Side-chain swaps in a minibinder against a PIN domain protein

The target, a PIN domain-containing protein from Comamonadaceae: MALIDLTLDTNVLLHCCNQIEIRHDSAVEFVTALLASLTNIAIDEGFDIDPAKNRSLIGSEYLSKLVPGTLPSSLISHLALTGRISIYKSSVNAQLAKKLNQLVTNKRDRTFVKVCSNSSGKVMVSHDFRDFSASKRKTLNNIFSIAILEADACTSQL

The starting 65-residue binder: QEEKREERRRLRREVTRKFGREYERISKAIRGSKDPEEKANSRKALRAVTEEFIKELEKLQKLLQ

Backbone model:
């Protein structure tokens, strides 16, 4: 059973480049499995691989934080160039937006949640355990019907 | 057991670094070109580099078990 798409938090990608990170190897394994799979990544509207043209908030995270010549930068470029990016809106209704503002203080993390909740896969992969603590992941599942997984847990679904 | 896992991780990291550098080199060529045919050929090269990368990783997994 393979995911159609997933929303990918930037910190998983950054862990691919940090060899002393405890989740480095699982992040690398996840990214290589994603490359080999048919699964898309979900990104918000306005995405363009060219930084000068990009209007996407998630796209801005990737394009500004990933180092050219690394595996995660190559992943994003490959998915963009081969048509493996699914585009979703980055907004939810006002009631849900209010609940999300109370649960997650970081604006960038809220954008990932909103895109994930609008996506077909409704799965986010993230190694953020402060804004996405175990209790918050459970609450976000109840409110938005999304699953927030570590990279190693998601790899088997590709 | 542990030695095989460490060797697999080491080799995997070497292969992923090679892939990242090669992919970036070709991607820069695409971004600098205005010729649609040159861009199309470069995209084929990127797919080929990615396919070779995946094959190398599969060989590592089977070889080192």
């Amino acid at each position: 059973m393979a995911l159609i798409d997933l929303t990918l938090d930037t910190n998983v990608l950054l862990h691919c480049c940090n060899q002393i990170e405890i989740r480095h190897d699982s992040a690398v394994e996840f990214v290589t499995a994603l490359l080999a799979s048919l699964t898309n990544i979900a990104i918000d509207e306005g995405f363009d691989i060219d930084p000068a043209k990009n209007r996407s908030l998630i796209g801005s995270e990737y394009l500004s934080k990933l180092v050219p010549g690394t595996l995660p930068s190559s992943l994003i470029s490959h998915l963009a160039l081969t048509g493996r990016i699914s585009i979703y809106k980055s907004s939810v209704n006002a009631q849900l937006a209010k609940k999300l503002n109370q649960l997650v203080t970081n604006k960038r993390d809220r954008t990932f949640v909103k895109v994930c909740s609008n996506s077909s896969g409704k799965v986010m992969v993230s190694h953020d355990f402060r804004d996405f603590s175990a209790s918050k992941r459970k609450t976000l599942n109840n409110i938005f019907s999304i699953a927030i997984l570590e990279a190693d847990a998601c790899t088997s679904q590709l | 057991q542990e030695e095989k896992r460490e060797e697999r991780r080491r080799l995997r990291r070497e292969v992923t670094r090679k892939f990242g550098r090669e992919y970036e080199r070709i991607s820069k060529a695409i971004r600098g070109s205005k010729d649609p045919e040159e861009k199309a050929n470069s995209r084929k090269a990127l797919r080929a580099v990615t396919e070779e990368f995946i094959k190398e990783l599969e060989k590592l997994q089977k070889l080192l078990q």

The site is mostly helical. The binder's first helix runs past the target's D25, V28, the loop at P68 and G69, and L71 to H78, while its second meets the target's T32, L35, A36, H78 and T82. All structures and binding effects here are computed, not measured.

Mutant 1. R13L, R17E and R43E replace arginines that rest against the target's Q19 and graze its G69 and L81, respectively. The predicted result for binding is a large loss relative to the starting design. No reliable binding mode emerges. The swaps make the binder much more negative, which may suit a site bearing D25 and E29 poorly.

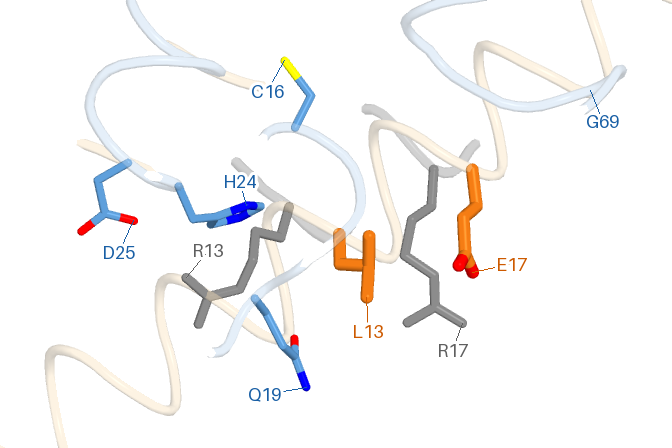
R13L and R17E near the target's Q19, H24, D25 and G69, with old side chains gray, new ones orange and target residues blue. The close-ups each come from a single predicted structure, whose polar contacts are dashed; only those that persist from model to model count as bonds in the text.

Mutant 2. Y23F alters a ring that lies along the target's S74, S77 and H78, hydrogen bonding to H78. F53R and L57A replace side chains against the target's T32, with F53 also covering its L35 and L71. Introduce these and what you get is a steep predicted decline in binding. The complex becomes uncertain, plausibly because a charge replaces a ring on a greasy patch.

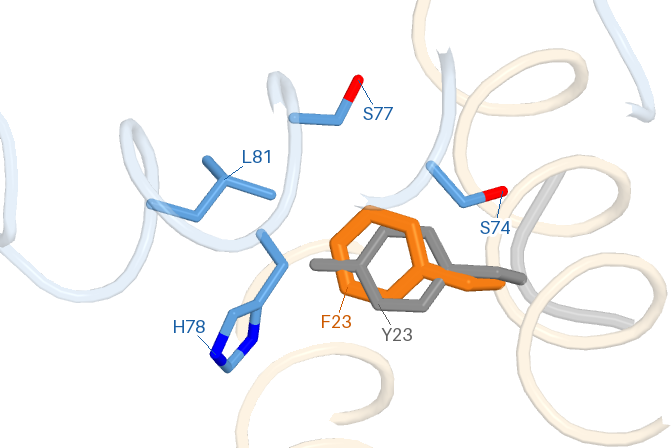
Y23F beside the target's S74, S77, H78 and L81.

Mutant 3. R17K and R43W change the arginines skimming the target's G69 and L81, and R47N shortens the one against its T82. With these swaps, the binder is expected to bind far less tightly. Its placement is unresolved, and the modest original contacts don't explain why.

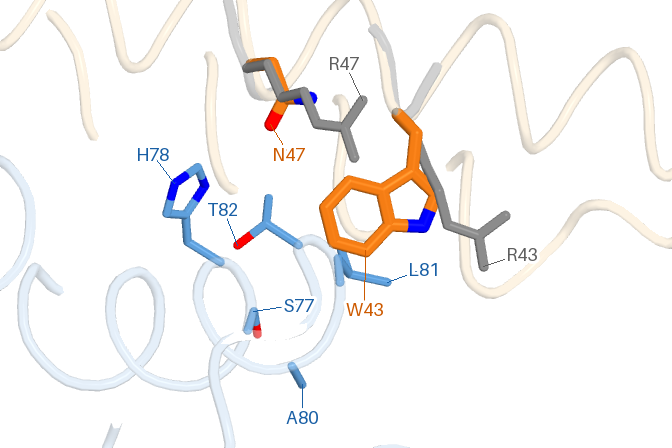
R43W and R47N laid onto the earlier pose, near the target's H78, L81 and T82.

Mutant 4. R12E reverses a charge that lies against the target's V28 and pairs with its E29, while E24D shortens a side chain on the target's P68 and G69. The predicted result is a large loss in binding. No convincing complex forms, perhaps because a salt bridge gives way to repulsion.

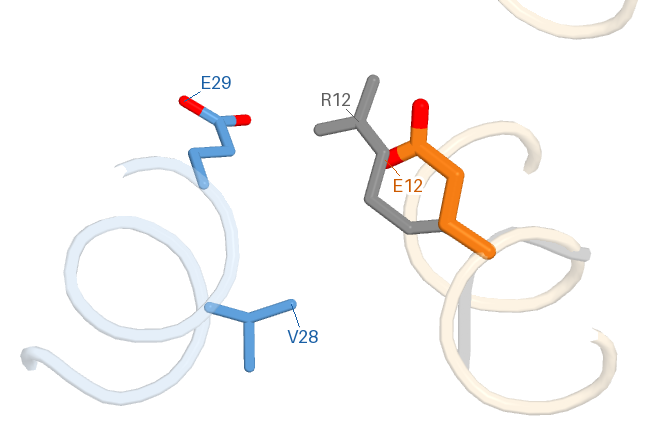
R12E laid onto the earlier pose, by the target's V28 and E29.

Mutant 5. R13Q changes the contact with the target's Q19, and F19N replaces a ring against its L71 and S74. Introduce both and predicted binding falls sharply. The fit is left undetermined. A small polar asparagine probably covers the target's leucine poorly, though neither swap is tested alone.

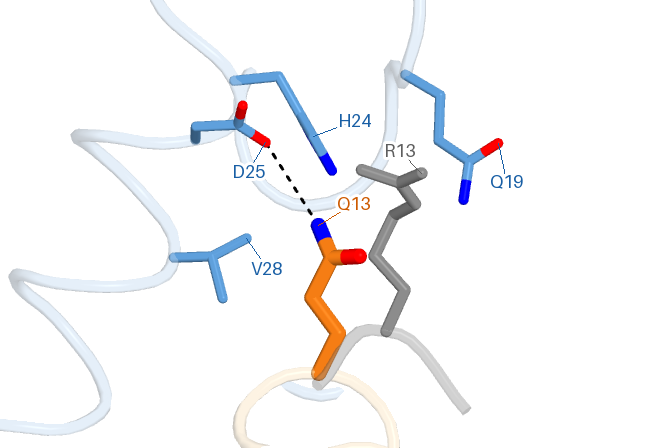
R13Q among the target's Q19, H24, D25 and V28.

Mutant 6. E14Q changes a residue with no steady target contact, and I54L reshapes one against the target's L35 and A36. With this pair, the binder is expected to bind much more tightly, and it becomes the current lead. L54 keeps those partners and Q14 stays off the interface. The binder's G20 backbone gains a hydrogen bond to the target's S74, and R43 and L46 settle against the target's L81. Gone are R12's salt bridge, Y23's bond to the target's H78 backbone and R47's contact with its T82. The helices may seat better, but neither swap can claim the credit.

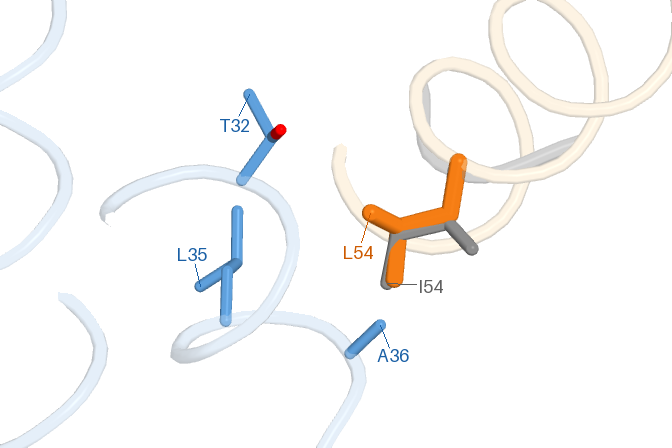
I54L beside the target's T32, L35 and A36.

Mutant 7. E24D trims the residue on the target's P68 and G69, while S27F and I30Y put rings where there is no steady contact. The predicted result for binding is a gain over the current lead, and all three swaps carry forward. D24 keeps its partners, F27 reaches the target's I49 and S77, and Y30 meets its L81. The binder's R31 also forms a salt bridge with the target's D50. The larger side chains likely help by burying more hydrophobic surface.

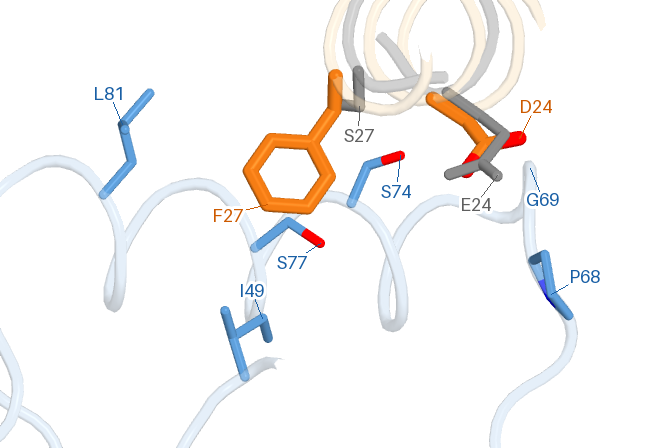
E24D and S27F with the target's I49, P68, G69 and S77.

Mutant 8. R5Q changes a residue off the interface, and D24G removes the side chain against the target's P68 and G69. Introduce them and you get essentially no shift in predicted binding, so the lead stands. G24 makes a backbone hydrogen bond to the target's S74, while L46 leaves the target's L81. These changes may offset each other.

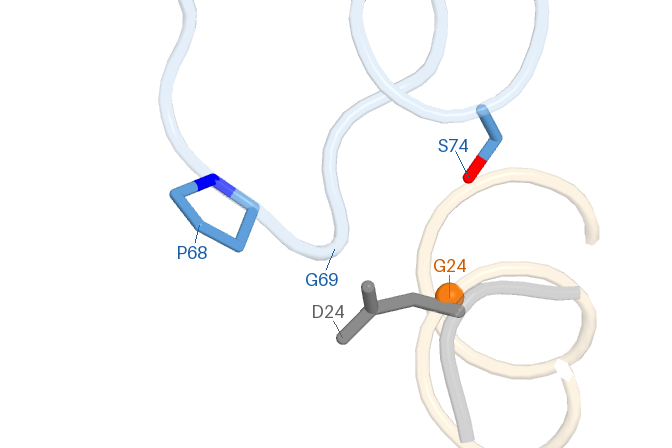
D24G near the target's P68, G69 and S74.

Mutant 9. R12L replaces an arginine now only brushing the target's D25, V28 and E29. Y23G removes the ring along its S74, S77 and H78, and Y30F drops a hydroxyl near its L81. With these, the binder is expected to bind much less tightly. L12 touches the target's V28 and F30 keeps its L81, but G23 hardly reaches its S74. New contacts from the second helix to the target's H78 and T82 don't compensate. The missing ring is the likeliest cause, and glycine also tends to destabilize helices.

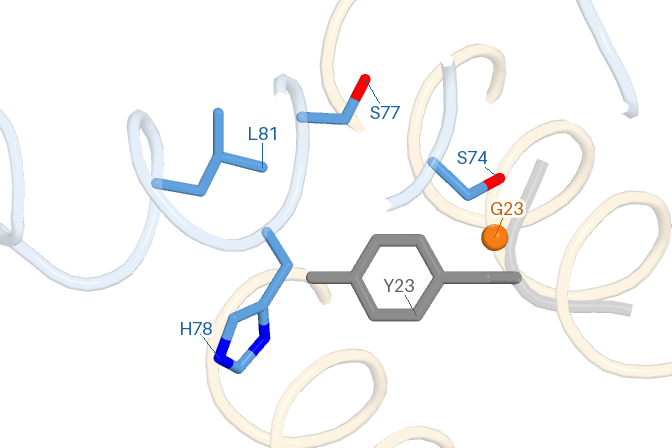
Y23G facing the target's S74, S77, H78 and L81.

Mutant 10. F19M and F53N replace rings that both now touch the target's L35 and L71, and L46F enlarges a contact with its L81. The predicted result is a large loss in binding against the current lead. No dependable arrangement appears. As in mutants 2 and 5, removing aromatic cover from the target's leucines is a likely culprit.

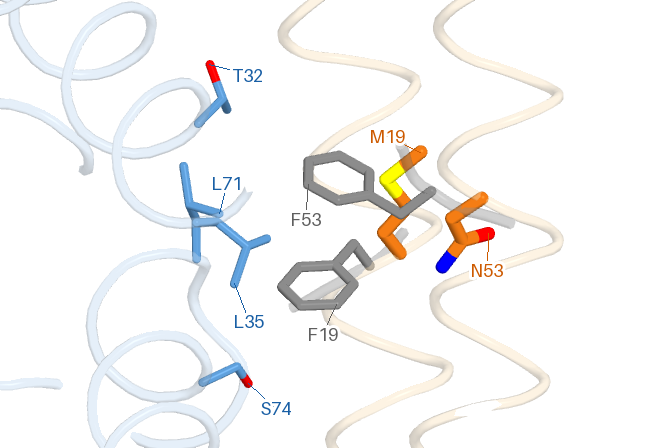
F19M and F53N laid onto the earlier pose, by the target's T32, L35 and L71.

Mutant 11. R13H changes the contact with the target's Q19, D24L the one with its P68 and G69, and T50D the one with its L35 and H78. Introduce these and predicted binding drops steeply. The binder finds no clear seat, possibly because an aspartate is costly to bury beside the target's L35.

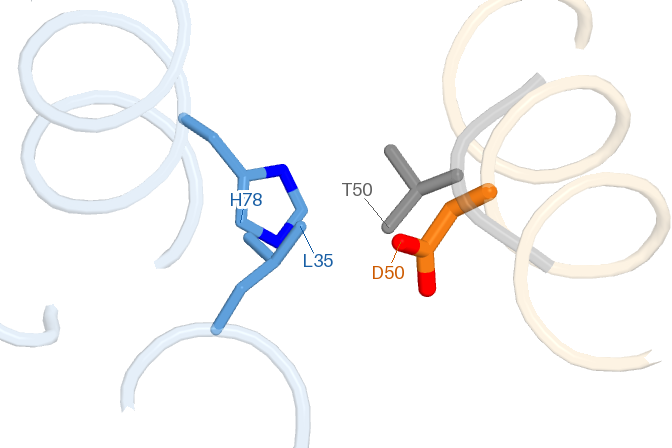
T50D laid onto the earlier pose, between the target's L35 and H78.

Mutant 12. G20T adds a side chain where the backbone bonds to the target's S74, while Y30L and L46W change residues against its L81. With these swaps, the binder is expected to bind far less tightly. How it would dock is unclear. Threonine or tryptophan may crowd a close-fitting surface.

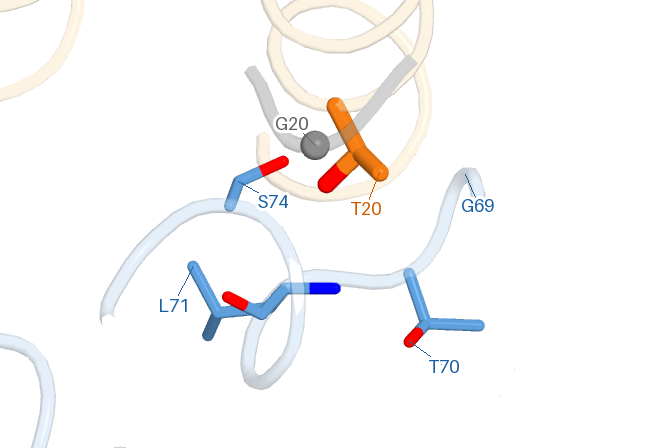
G20T near the target's G69, T70, L71 and S74.

Mutant 13. R9L replaces an arginine lightly touching the target's D25, Y23F removes the hydroxyl by its H78, and L54E puts an acid where leucine meets its L35 and A36. The predicted result is a large loss in binding. No trustworthy complex results, and a charge on that nonpolar patch is a plausible reason.

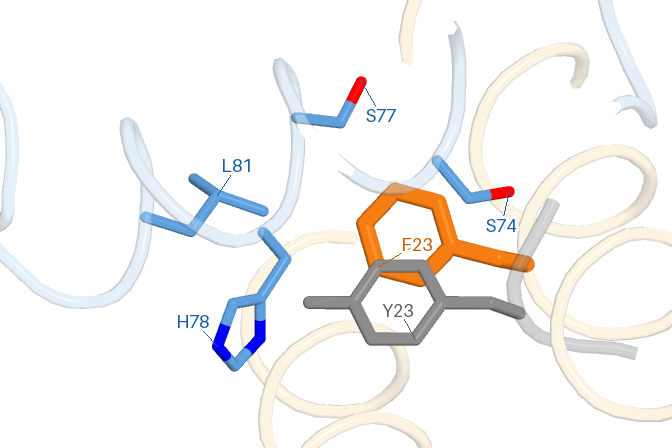
Y23F alongside the target's S74, S77, H78 and L81.

Mutant 14. F27L shrinks the side chain on the target's I49 and S77, and L46F enlarges the one on its L81. Introduce both and what you get is a steep predicted decline in binding. L27 keeps only the target's I49, while F46 spreads over its S77, H78 and L81. New hydrogen bonds form elsewhere, but F19 loses the target's L35 and L71, and G20 loses its bond to the target's S74. Shifting the bulk between helices may pull the binder off the leucine patch.

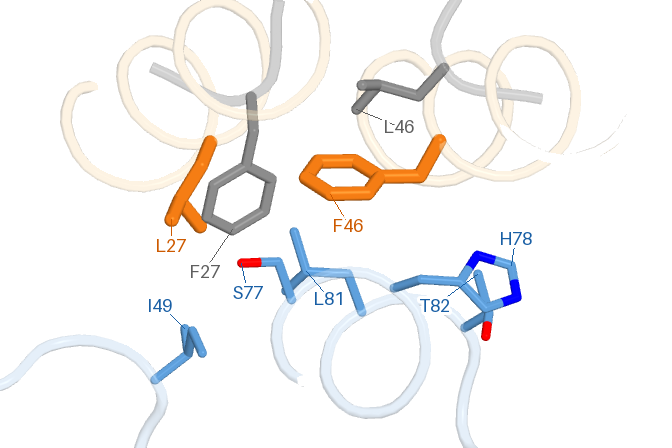
F27L and L46F with the target's I49, S77, H78 and L81.

Mutant 15. R13H changes the residue against the target's Q19, and D24N neutralizes the one on its P68 and G69. With these, the binder is expected to bind about as tightly, and the lead is unchanged. Both keep their partners, and H13 adds a hydrogen bond to the target's Q19. Neither charge seems essential, which points to T50D or D24L as the trouble in mutant 11.

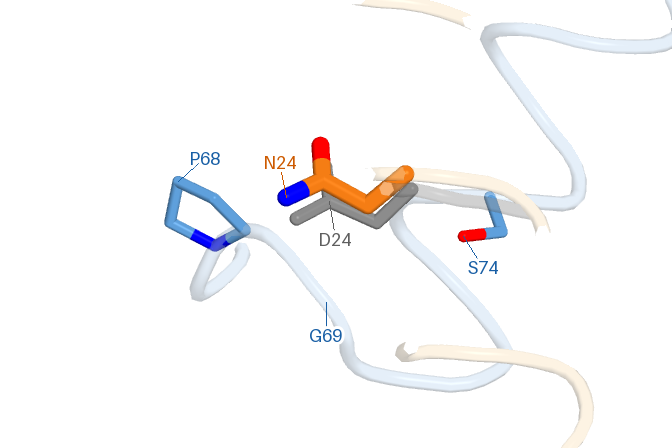
D24N beside the target's P68, G69 and S74.

Mutant 16. Y23F removes the hydroxyl by the target's H78, R31M replaces the salt-bridge partner of its D50, and T50V changes the contact with its L35 and H78. The predicted result for binding is a gain over the current lead, and all three swaps are kept. F23 still lies along the target's S74, S77 and H78, M31 touches its I49 and D50, V50 meets its H78, and F27 now reaches its L81. F19 leaves the target's L35, and the backbone hydrogen bonds from G20 and R21 disappear. Nonpolar contact apparently outweighs the lost polar bonds, and the companions of Y23F become the likelier culprits in mutants 2 and 13.

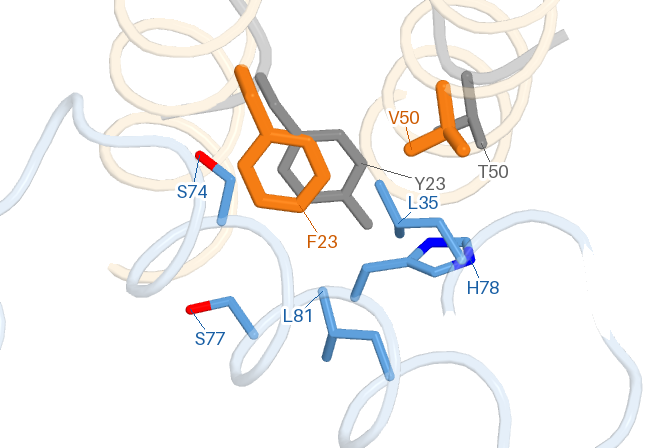
Y23F and T50V with the target's L35, S74, S77 and H78.

Mutant 16 is the best design overall, with a confidently modelled interface and far better predicted binding than the start. It carries E14Q, Y23F, E24D, S27F, I30Y, R31M, T50V and I54L.

Its sequence: QEEKREERRRLRRQVTRKFGREFDRIFKAYMGSKDPEEKANSRKALRAVVEEFLKELEKLQKLLQ

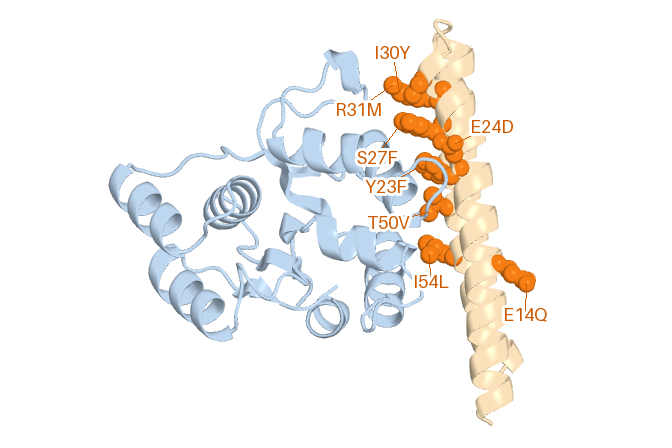
The final complex, with the target pale blue, the binder pale orange and side chains that differ from the start as orange spheres.

So what does this target want? Swaps always came in groups, so lessons about single positions are inferences. The predictions favor a broad hydrophobic face: binder F19 and F53 over the target's L71, with F53 and L54 on its L35. They also favor rings at binder positions 23, 27 and 30, covering the target's S74, S77, H78, I49 and L81, with nonpolar M31 and V50 alongside. Binder position 24 accepts aspartate, asparagine or glycine, and position 13 accepts arginine or histidine.

The predictions argue against charged or small polar residues at binder positions 19, 53 and 54, acids at 12 and 50, loss of the ring at 23 or 27, and added bulk at 20 or 46. Across these models, covering the target's nonpolar surface appears to matter more than adding hydrogen bonds.